# Antibody contacts with a small hydrophilic protein from Actinoplanes

The target is a small hydrophilic protein from Actinoplanes, or possibly one domain of it. The modelled site is helical, with charged and polar side chains interspersed with alanines and leucines.

Target sequence: MMIHRVGREPDVTRHDDDTAHRHRTSSTMHDTAAQLERTEALMHAAAERSPDPETKARQHALADRITAQAKAIDRRADDLDDA

Starting antibody Fv: VH: EVQLVESGGGLVQPGGSLRLSCAASGFTFSNFNMNWVRQAPGKGLEWVGEIFSRLFNYTTHYAESVKGRFTISRDDSKNSLYLQMNSLKTEDTAVYYCARLPSRPVRGKNNDYRSDPWGQGTTVTVSS VL: DIVMTQTPLSLSVTPGQPASISCKSSQSLVVSSGRTYLNWVLQKPGQSPQRLIYEASNRDSGVPDRFSGSGSGTDFTLKISRVEAEDVGVYYCMQDLGQRTFGQGTKLEIK

Predicted starting complex, target first:
């Protein structure tokens, strides 16, 4: 006779370690996104000092792409926390 | 508990040098940009400079008032931030704070948001 | 550098009354992504500074809901709906779009 116990006790120690690992990873990803956003903020500020309109526009566009990367990283980190 | 503790302040003559330290604990120091902010007696807050995390190659930025005279460094293995101050002027007299200054709240160990501390400050007096 | 100008520089308020502090920046603090790089910081007597508001209108962790921030572009306001004795101190706006700069500070006192 095979008894498959309903509510088999999970390994609480291993579960806590896996959860801590996920939060460490997502926390590092959020930190990375914030640093990218700090970098893009400085690029926007620097772009306003450019005398050449084409260079100014290009620098703002580069900063906007970094913002998109930061948002994508934050979203993946949020997805990791929800897993 | 996140803590930042500044040290190394003191009395120094104009033209002298002084090195400040900031000891960090309670967070992964290497993941964060770090800042120095100062406050002259009876005056407002003035940002001094920033050093980026290891991921961004420790890039530094400085307020114009200190550029060329002050150098920010860090040692991630010691959880320590430093401010080397050279060619000191009486205008550099202030309480010096270290702080992370993240653009958004930082998540804690419980996946909750923590307050983001500044240190208590260390006093630098530049006087003849 | 982005210049931050606060008004008033001093404010004396009866407990329970509202308070309002204005901050103007020399350039827009809103970028094309929609982010706003404006913060409010409080320094209570004898204490280190603490952030109250980030991104113009978001309360930091543990900040009471009587504090609210608003504004966009170059004009920003911090409001306290009902001032309490613990709210005394100096309030600074600070921008973190470029190299960080602070306003001059507004000293809040209880009448």
């Amino acid at each position: 006779m095979m008894i498959h116990r309903v509510g088999r006790e999970p390994d609480v120690t291993r579960h806590d370690d896996d959860t801590a690992h996920r939060h460490r990873t997502s926390s590092t990803m959020h930190d990375t996104a914030a640093q990218l956003e700090r970098t893009e903020a400085l690029m926007h500020a620097a772009a306003e000092r450019s005398p050449d309109p084409e260079t100014k526009a290009r620098q703002h566009a580069l900063a906007d792409r970094i913002t998109a990367q930061a948002k994508a990283i934050d979203r993946r980190a949020d997805d990791l926390d929800d897993a | 508990e996140v803590q930042l503790v500044e040290s190394g302040g003191g009395l120094v003559q104009p033209g002298g040098s002084l090195r400040l330290s900031c000891a960090a604990s309670g967070f992964t120091f290497s993941n964060f940009n770090m800042n120095w902010v100062r406050q002259a007696p009876g005056k407002g807050l003035e940002w001094v400079g920033e050093i980026f995390s290891r991921l961004f190659n420790y890039t530094t930025h400085y307020a114009e008032s200190v550029k060329g005279r002050f150098t920010i460094s860090r040692d991630d293995s010691k959880n320590s931030l430093y401010l080397q101050m050279n060619s000191l002027k009486t205008e550099d007299t202030a309480v010096y704070y270290c702080a992370r200054l993240p653009s958004r709240p930082v998540r804690g160990k419980n996946n909750d948001y923590r307050s983001d501390p500044w240190g208590q400050g260390t006093t630098v007096t530049v006087s003849s | 550098d982005i210049v931050m100008t606060q008004t008033p520089l001093s404010l004396s308020v009866t407990p329970g009354q509202p308070a309002s502090i204005s901050c103007k920046s020399s350039q827009s603090l809103v970028v094309s992504s929609g982010r706003t790089y404006l913060n409010w910081v409080l320094q209570k007597p004898g204490q280190s500074p603490q952030r109250l508001i980030y991104e113009a209108s978001n309360r930091d962790s543990g900040v009471p809901d009587r504090f609210s921030g608003s504004g966009s572009g170059t004009d920003f306001t911090l409001k306290i709906s009902r001032v309490e004795a613990e709210d005394v101190g100096v309030y600074y706006c600070m921008q973190d779009l470029g190299q960080r700069t602070f306003g001059q500070g507004t000293k809040l006192e209880i009448k």

All structures and changes in binding described here are computed, and none is measured. Numbering runs sequentially along each chain and follows no antibody scheme. Each round modifies the best design so far, called the reference, and is compared with it.

## The heavy-chain loops and the first light-chain loop

Round 1 changes heavy-chain phenylalanine 52 to tryptophan, which in silico should lower affinity. Phe52 rests against target Arg38 and Leu42, whereas the variant cannot be placed reliably. The larger ring may not fit there, and phenylalanine stays.

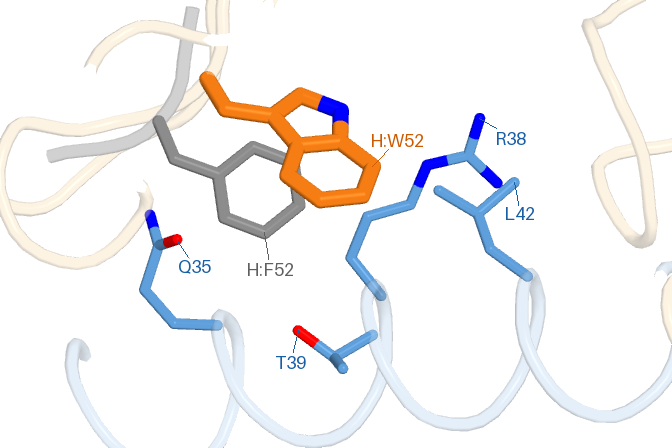
Heavy-chain phenylalanine 52 (gray) to tryptophan (orange), with target Gln35, Arg38, Thr39 and Leu42 in blue. Dashes in these pictures mark polar contacts in a single prediction; the text goes by what most predictions agree on, which may be fewer bonds.

Swapped into the reference in round 2, heavy-chain arginine 107 to tyrosine is predicted to impair binding. Both side chains lie against target His30, but only arginine forms a salt bridge with target Asp78. The positive charge probably matters, and arginine is kept.

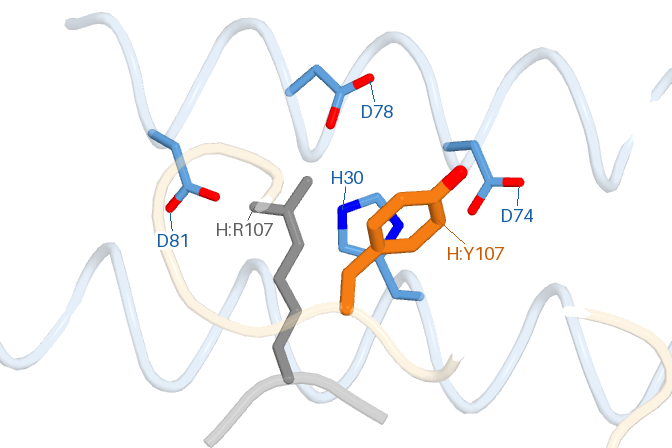
Heavy-chain arginine 107 to tyrosine, near target His30 and Asp78.

Round 3 combines heavy-chain arginine 104 to glutamine with light-chain serine 32 to glycine and tyrosine 37 to phenylalanine. The predicted consequence for complex formation is a large loss, and the reference stands. Arg104 pairs with target Glu37 and Asp74, while Ser32 and Tyr37 hydrogen-bond to target Asp64 and Glu40, respectively. Each replacement removes a charge or hydroxyl suited to these acids, but the variant has no dependable structure and the blame cannot be divided.

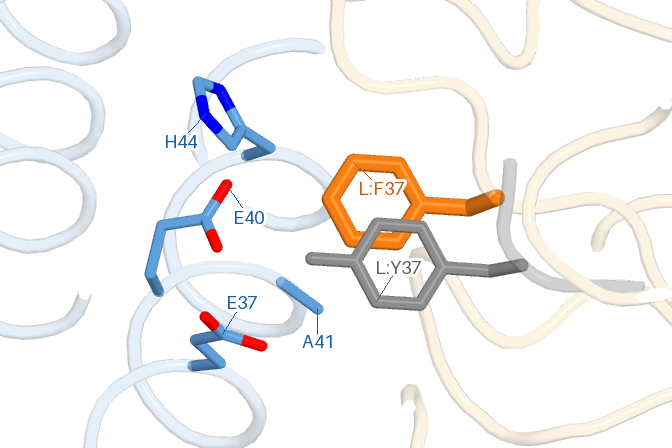
Light-chain tyrosine 37 to phenylalanine, beside target Glu40 and Ala41.

After heavy-chain phenylalanine 56 to glutamine in round 4, the binder is expected to hold on about as tightly as the reference, which is retained. Ring contact with target Gln35 gives way to a hydrogen bond with target Thr39, and heavy-chain Leu55 now meets Gln35. These changes plausibly offset one another.

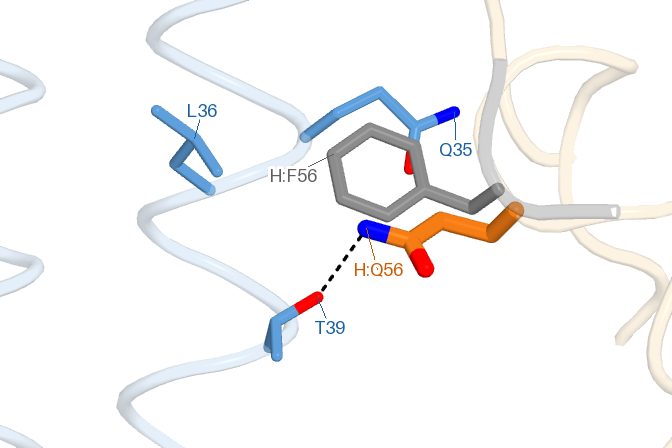
Heavy-chain phenylalanine 56 to glutamine, with target Gln35, Leu36 and Thr39.

Round 5 changes heavy-chain asparagine 31 to glutamate, heavy-chain arginine 107 to lysine and light-chain arginine 35 to glutamate. In silico, the set should lower affinity, and it is dropped. The original residues bond with target Asp31, Asp78 and Glu37, respectively, and the variant's placement is uncertain. Lysine preserves the charge, but the new glutamates would face acids, so repulsion is a reasonable though unisolated cause.

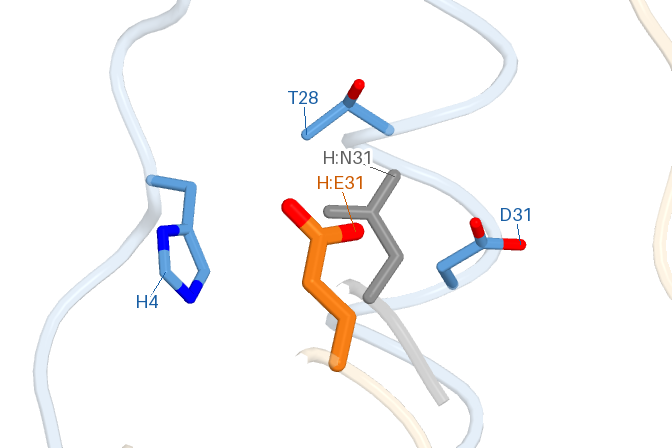
Heavy-chain asparagine 31 to glutamate, near target Thr28 and Asp31.

Introduced alone in round 6, light-chain tyrosine 37 to threonine impairs predicted binding and is not kept. Tyrosine hydrogen-bonds to target Glu40 and covers target Ala41, while threonine makes no lasting contact, probably for lack of reach. Nearby light-chain residues gain hydrogen bonds, but light-chain Glu55 approaches the like-charged target Glu37, and heavy-chain Asn31 loses target Asp31.

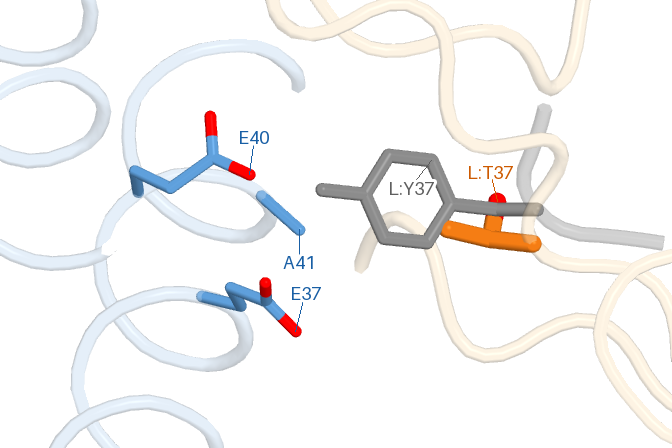
Light-chain tyrosine 37 to threonine, with target Glu37, Glu40 and Ala41.

## Around target Arg38

Round 7 takes light-chain glycine 98 to tryptophan, and the computed effect on complex formation is a large loss. The glycine backbone hydrogen-bonds to target Arg38, and no trustworthy arrangement emerges for the variant. A bulky side chain may crowd the site or distort the loop, so glycine remains.

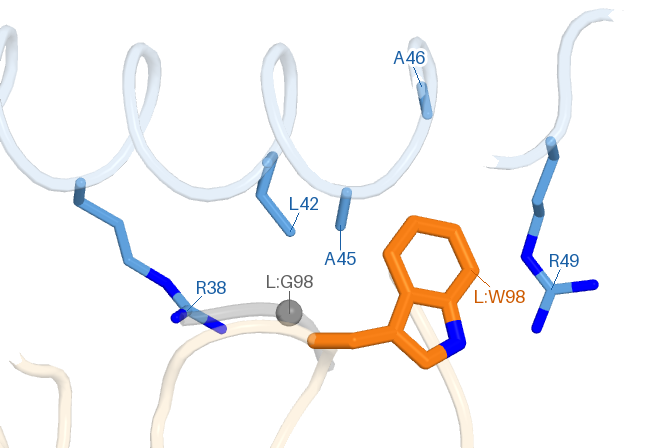
Light-chain glycine 98 to tryptophan, near target Arg38, Leu42 and Ala45.

Round 8 changes heavy-chain arginines 104 and 107 to asparagine and light-chain glycine 98 to glutamate. Afterward, the binder is predicted to hold on far more loosely than the reference, which stands. Short, neutral asparagines cannot reproduce the salt bridges to target Glu37, Asp74 and Asp78, and glutamate may disturb the backbone bond to target Arg38. The modelled complex is unreliable, and no single replacement can be blamed.

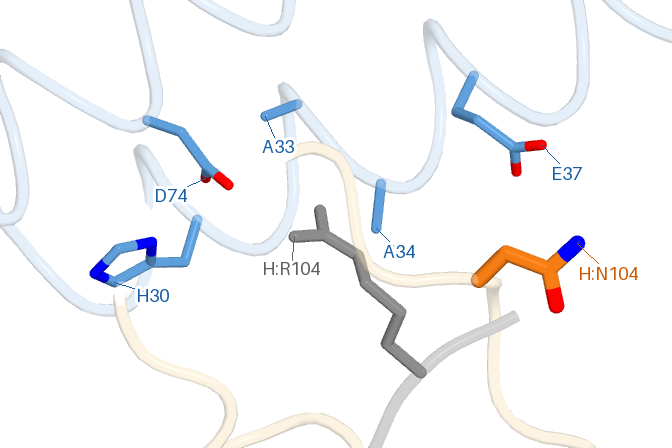
Heavy-chain arginine 104 to asparagine, with target Ala34, Glu37 and Asp74.

In silico, light-chain aspartate 96 to tryptophan should raise affinity, making round 9 the new reference. The backbone hydrogen bond to target Arg38 persists, and the ring adds contact with target Ala41. Elsewhere, heavy-chain Asn31 bonds to target Thr28, heavy-chain Lys109 meets target Asp81, and light-chain Tyr37 settles against target Glu40. Added packing may help, as may removing a negative charge near the target's acids.

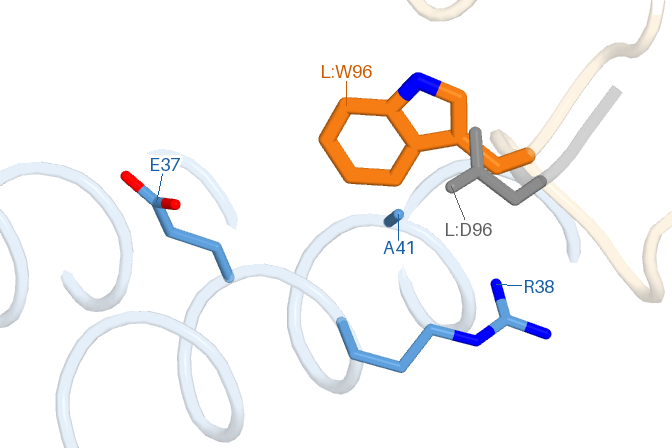
Light-chain aspartate 96 to tryptophan, beside target Glu37, Arg38 and Ala41.

Placed in this reference in round 10, heavy-chain glutamate 50 to isoleucine severely impairs modelled binding and is discarded. Glu50 forms a salt bridge with target Arg38. The variant's binding mode is unresolved, but a hydrocarbon side chain would presumably leave that arginine without its countercharge.

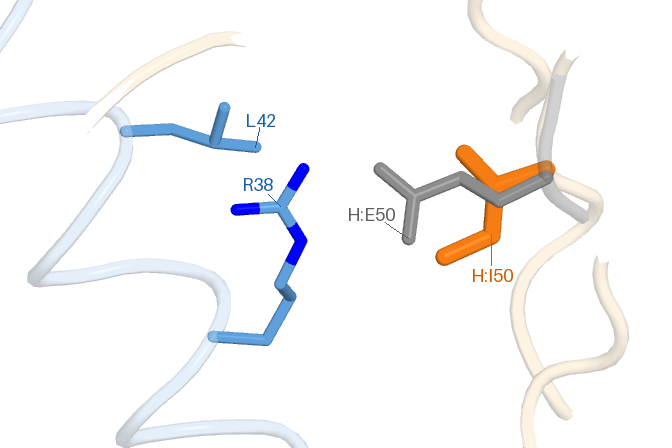
Heavy-chain glutamate 50 to isoleucine, overlaid on the earlier design's pose, with target Arg38 and Leu42.

## Target Gln35 and the surrounding surface

Round 11 changes heavy-chain phenylalanine 56 to leucine, with essentially no predicted difference in complex formation, so the reference is unchanged. Here phenylalanine lies across target Thr32, Gln35 and Leu36, whereas leucine only grazes Gln35 and Thr39. Heavy-chain Arg114 gains a salt bridge to target Asp31, while contacts with target Asp81 and Leu42 are lost. As in round 4, the ring appears dispensable.

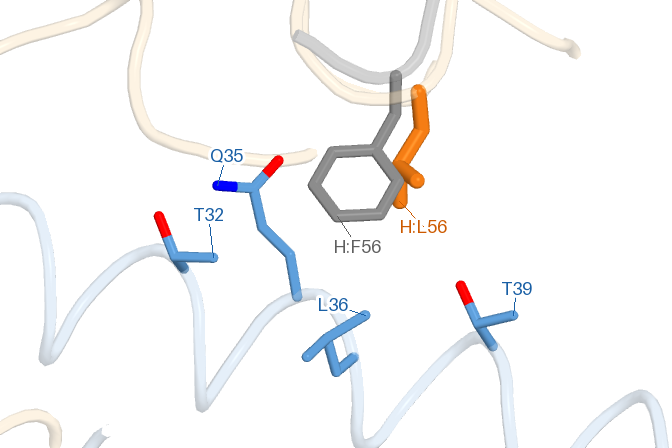
Heavy-chain phenylalanine 56 to leucine, with target Thr32, Gln35, Leu36 and Thr39.

Round 12 joins heavy-chain asparagine 33 to threonine and asparagine 110 to tyrosine with light-chain arginine 35 to leucine. The binder is then expected to hold on more loosely than the reference, and none is kept. Tyr110 adds a hydrogen bond to target His23 and contact with target Asp81, but Thr33 scarcely reaches target Gln35. Leu35 gives up salt bridges to target Glu37 and Glu40, a plausible cause that this combination cannot confirm.

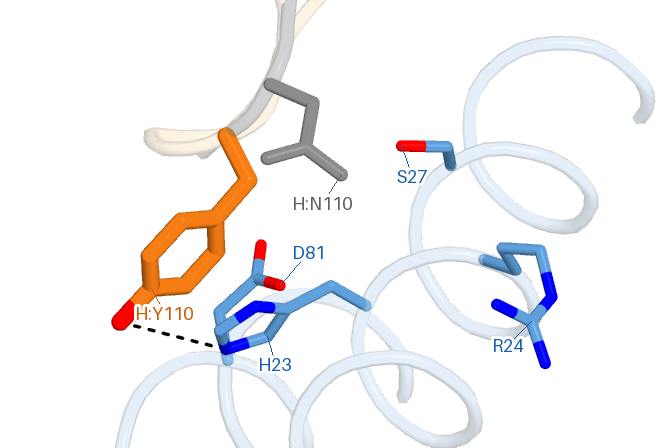
Heavy-chain asparagine 110 to tyrosine, near target His23 and Asp81.

Round 13 changes light-chain arginine 100 to aspartate, which by calculation should lower affinity, so arginine stays. A like-charge encounter with target Arg38 becomes a salt bridge, and that local change does not explain the result. The cost may lie elsewhere: heavy-chain Phe52 comes away from Arg38, and contacts with target Thr28 and Asp81 disappear.

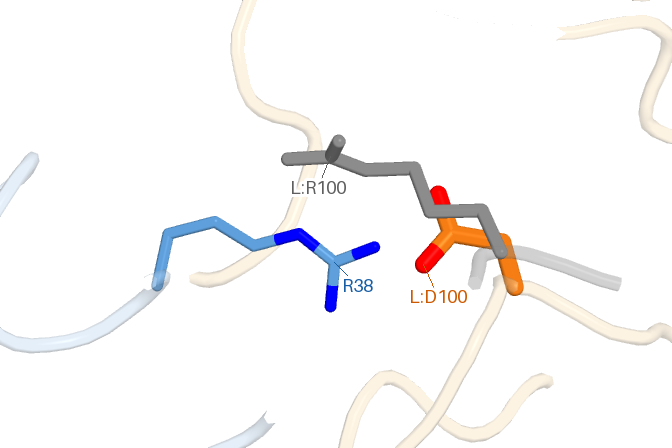
Light-chain arginine 100 to aspartate, beside target Arg38.

Round 14 brings together heavy-chain asparagine 33 to isoleucine, heavy-chain serine 53 to glycine and light-chain tryptophan 96 to serine. Swapped into the reference, they boost predicted binding, and all carry forward. Ile33 keeps contact with target Gln35 and extends to target Arg38. Gly53 retains only the backbone hydrogen bond to Gln35, and Ser96 keeps its backbone bond to Arg38 while losing target Ala41. Isoleucine's broader packing might outweigh those losses, but new contacts also appear at target His30, Glu48 and Thr67, and the credit belongs to the set.

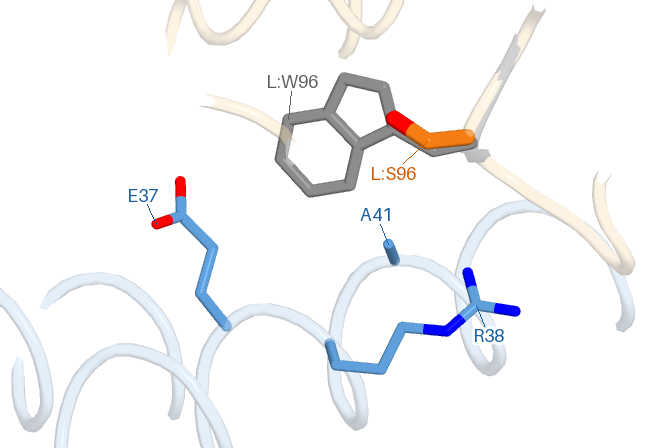
Light-chain tryptophan 96 to serine, with target Glu37, Arg38 and Ala41.

Round 15 takes heavy-chain glycine 53 to isoleucine. The predicted consequence for complex formation is a gain, and the replacement is kept. Ile53 presses against target Gln35, whose backbone hydrogen-bond partner shifts from heavy-chain position 53 to Ile33. Heavy-chain Phe52 and Val106 also gain contact with target Thr39 and Ala34, respectively. The branched side chain probably fills space beside Gln35 while leaving it hydrogen-bonded.

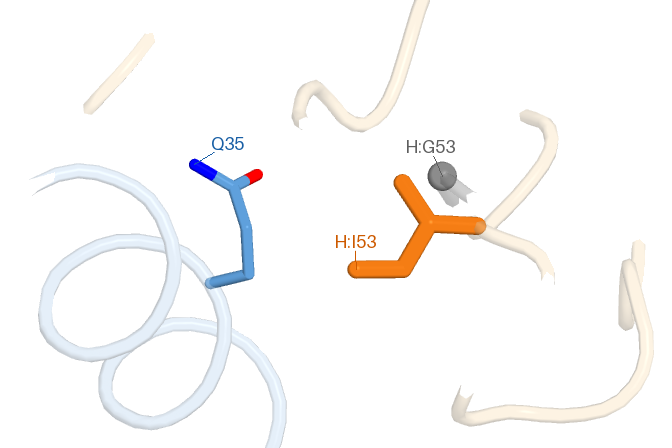
Heavy-chain glycine 53 to isoleucine, beside target Gln35.

## The interface as a whole

The round 15 design ranks highest, with predicted binding far better than that of the start. It differs by heavy-chain asparagine 33 to isoleucine, heavy-chain serine 53 to isoleucine and light-chain aspartate 96 to serine.

Final antibody Fv: VH: EVQLVESGGGLVQPGGSLRLSCAASGFTFSNFIMNWVRQAPGKGLEWVGEIFIRLFNYTTHYAESVKGRFTISRDDSKNSLYLQMNSLKTEDTAVYYCARLPSRPVRGKNNDYRSDPWGQGTTVTVSS VL: DIVMTQTPLSLSVTPGQPASISCKSSQSLVVSSGRTYLNWVLQKPGQSPQRLIYEASNRDSGVPDRFSGSGSGTDFTLKISRVEAEDVGVYYCMQSLGQRTFGQGTKLEIK

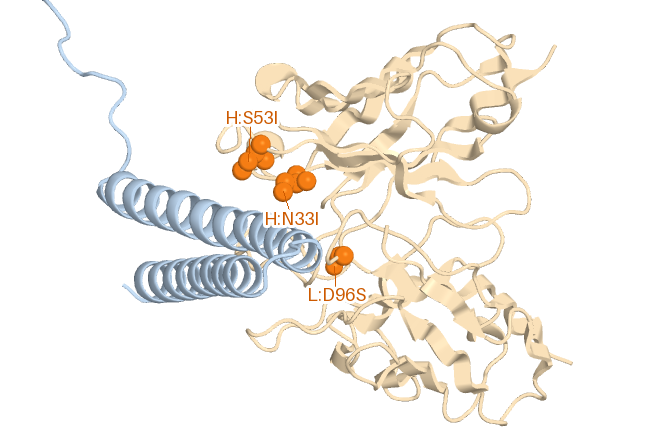
The final complex, with the target pale blue, the binder pale orange and side chains that differ from the start as orange spheres.

The predictions favor surrounding target Arg38 with an acid at heavy-chain 50, phenylalanine at heavy-chain 52 and backbone hydrogen bonds from light-chain 96 and Gly98. Light-chain 96 accommodates neutral side chains as different as tryptophan and serine. Beside target Gln35, they favor isoleucine at heavy-chain 53 and possibly at 33, which changes only in combination. Heavy-chain 56 tolerates phenylalanine, glutamine or leucine.

Toward the target's acids, the predictions favor long side chains that donate hydrogen bonds: heavy-chain Arg107, light-chain Tyr37 and, on evidence from grouped replacements, heavy-chain Arg104 and light-chain Arg35. They argue against removing those charges or that hydroxyl, placing tryptophan at heavy-chain 52 or light-chain 98, and making heavy-chain 50 hydrophobic. They also disfavor aspartate at light-chain 100, despite the salt bridge it offers.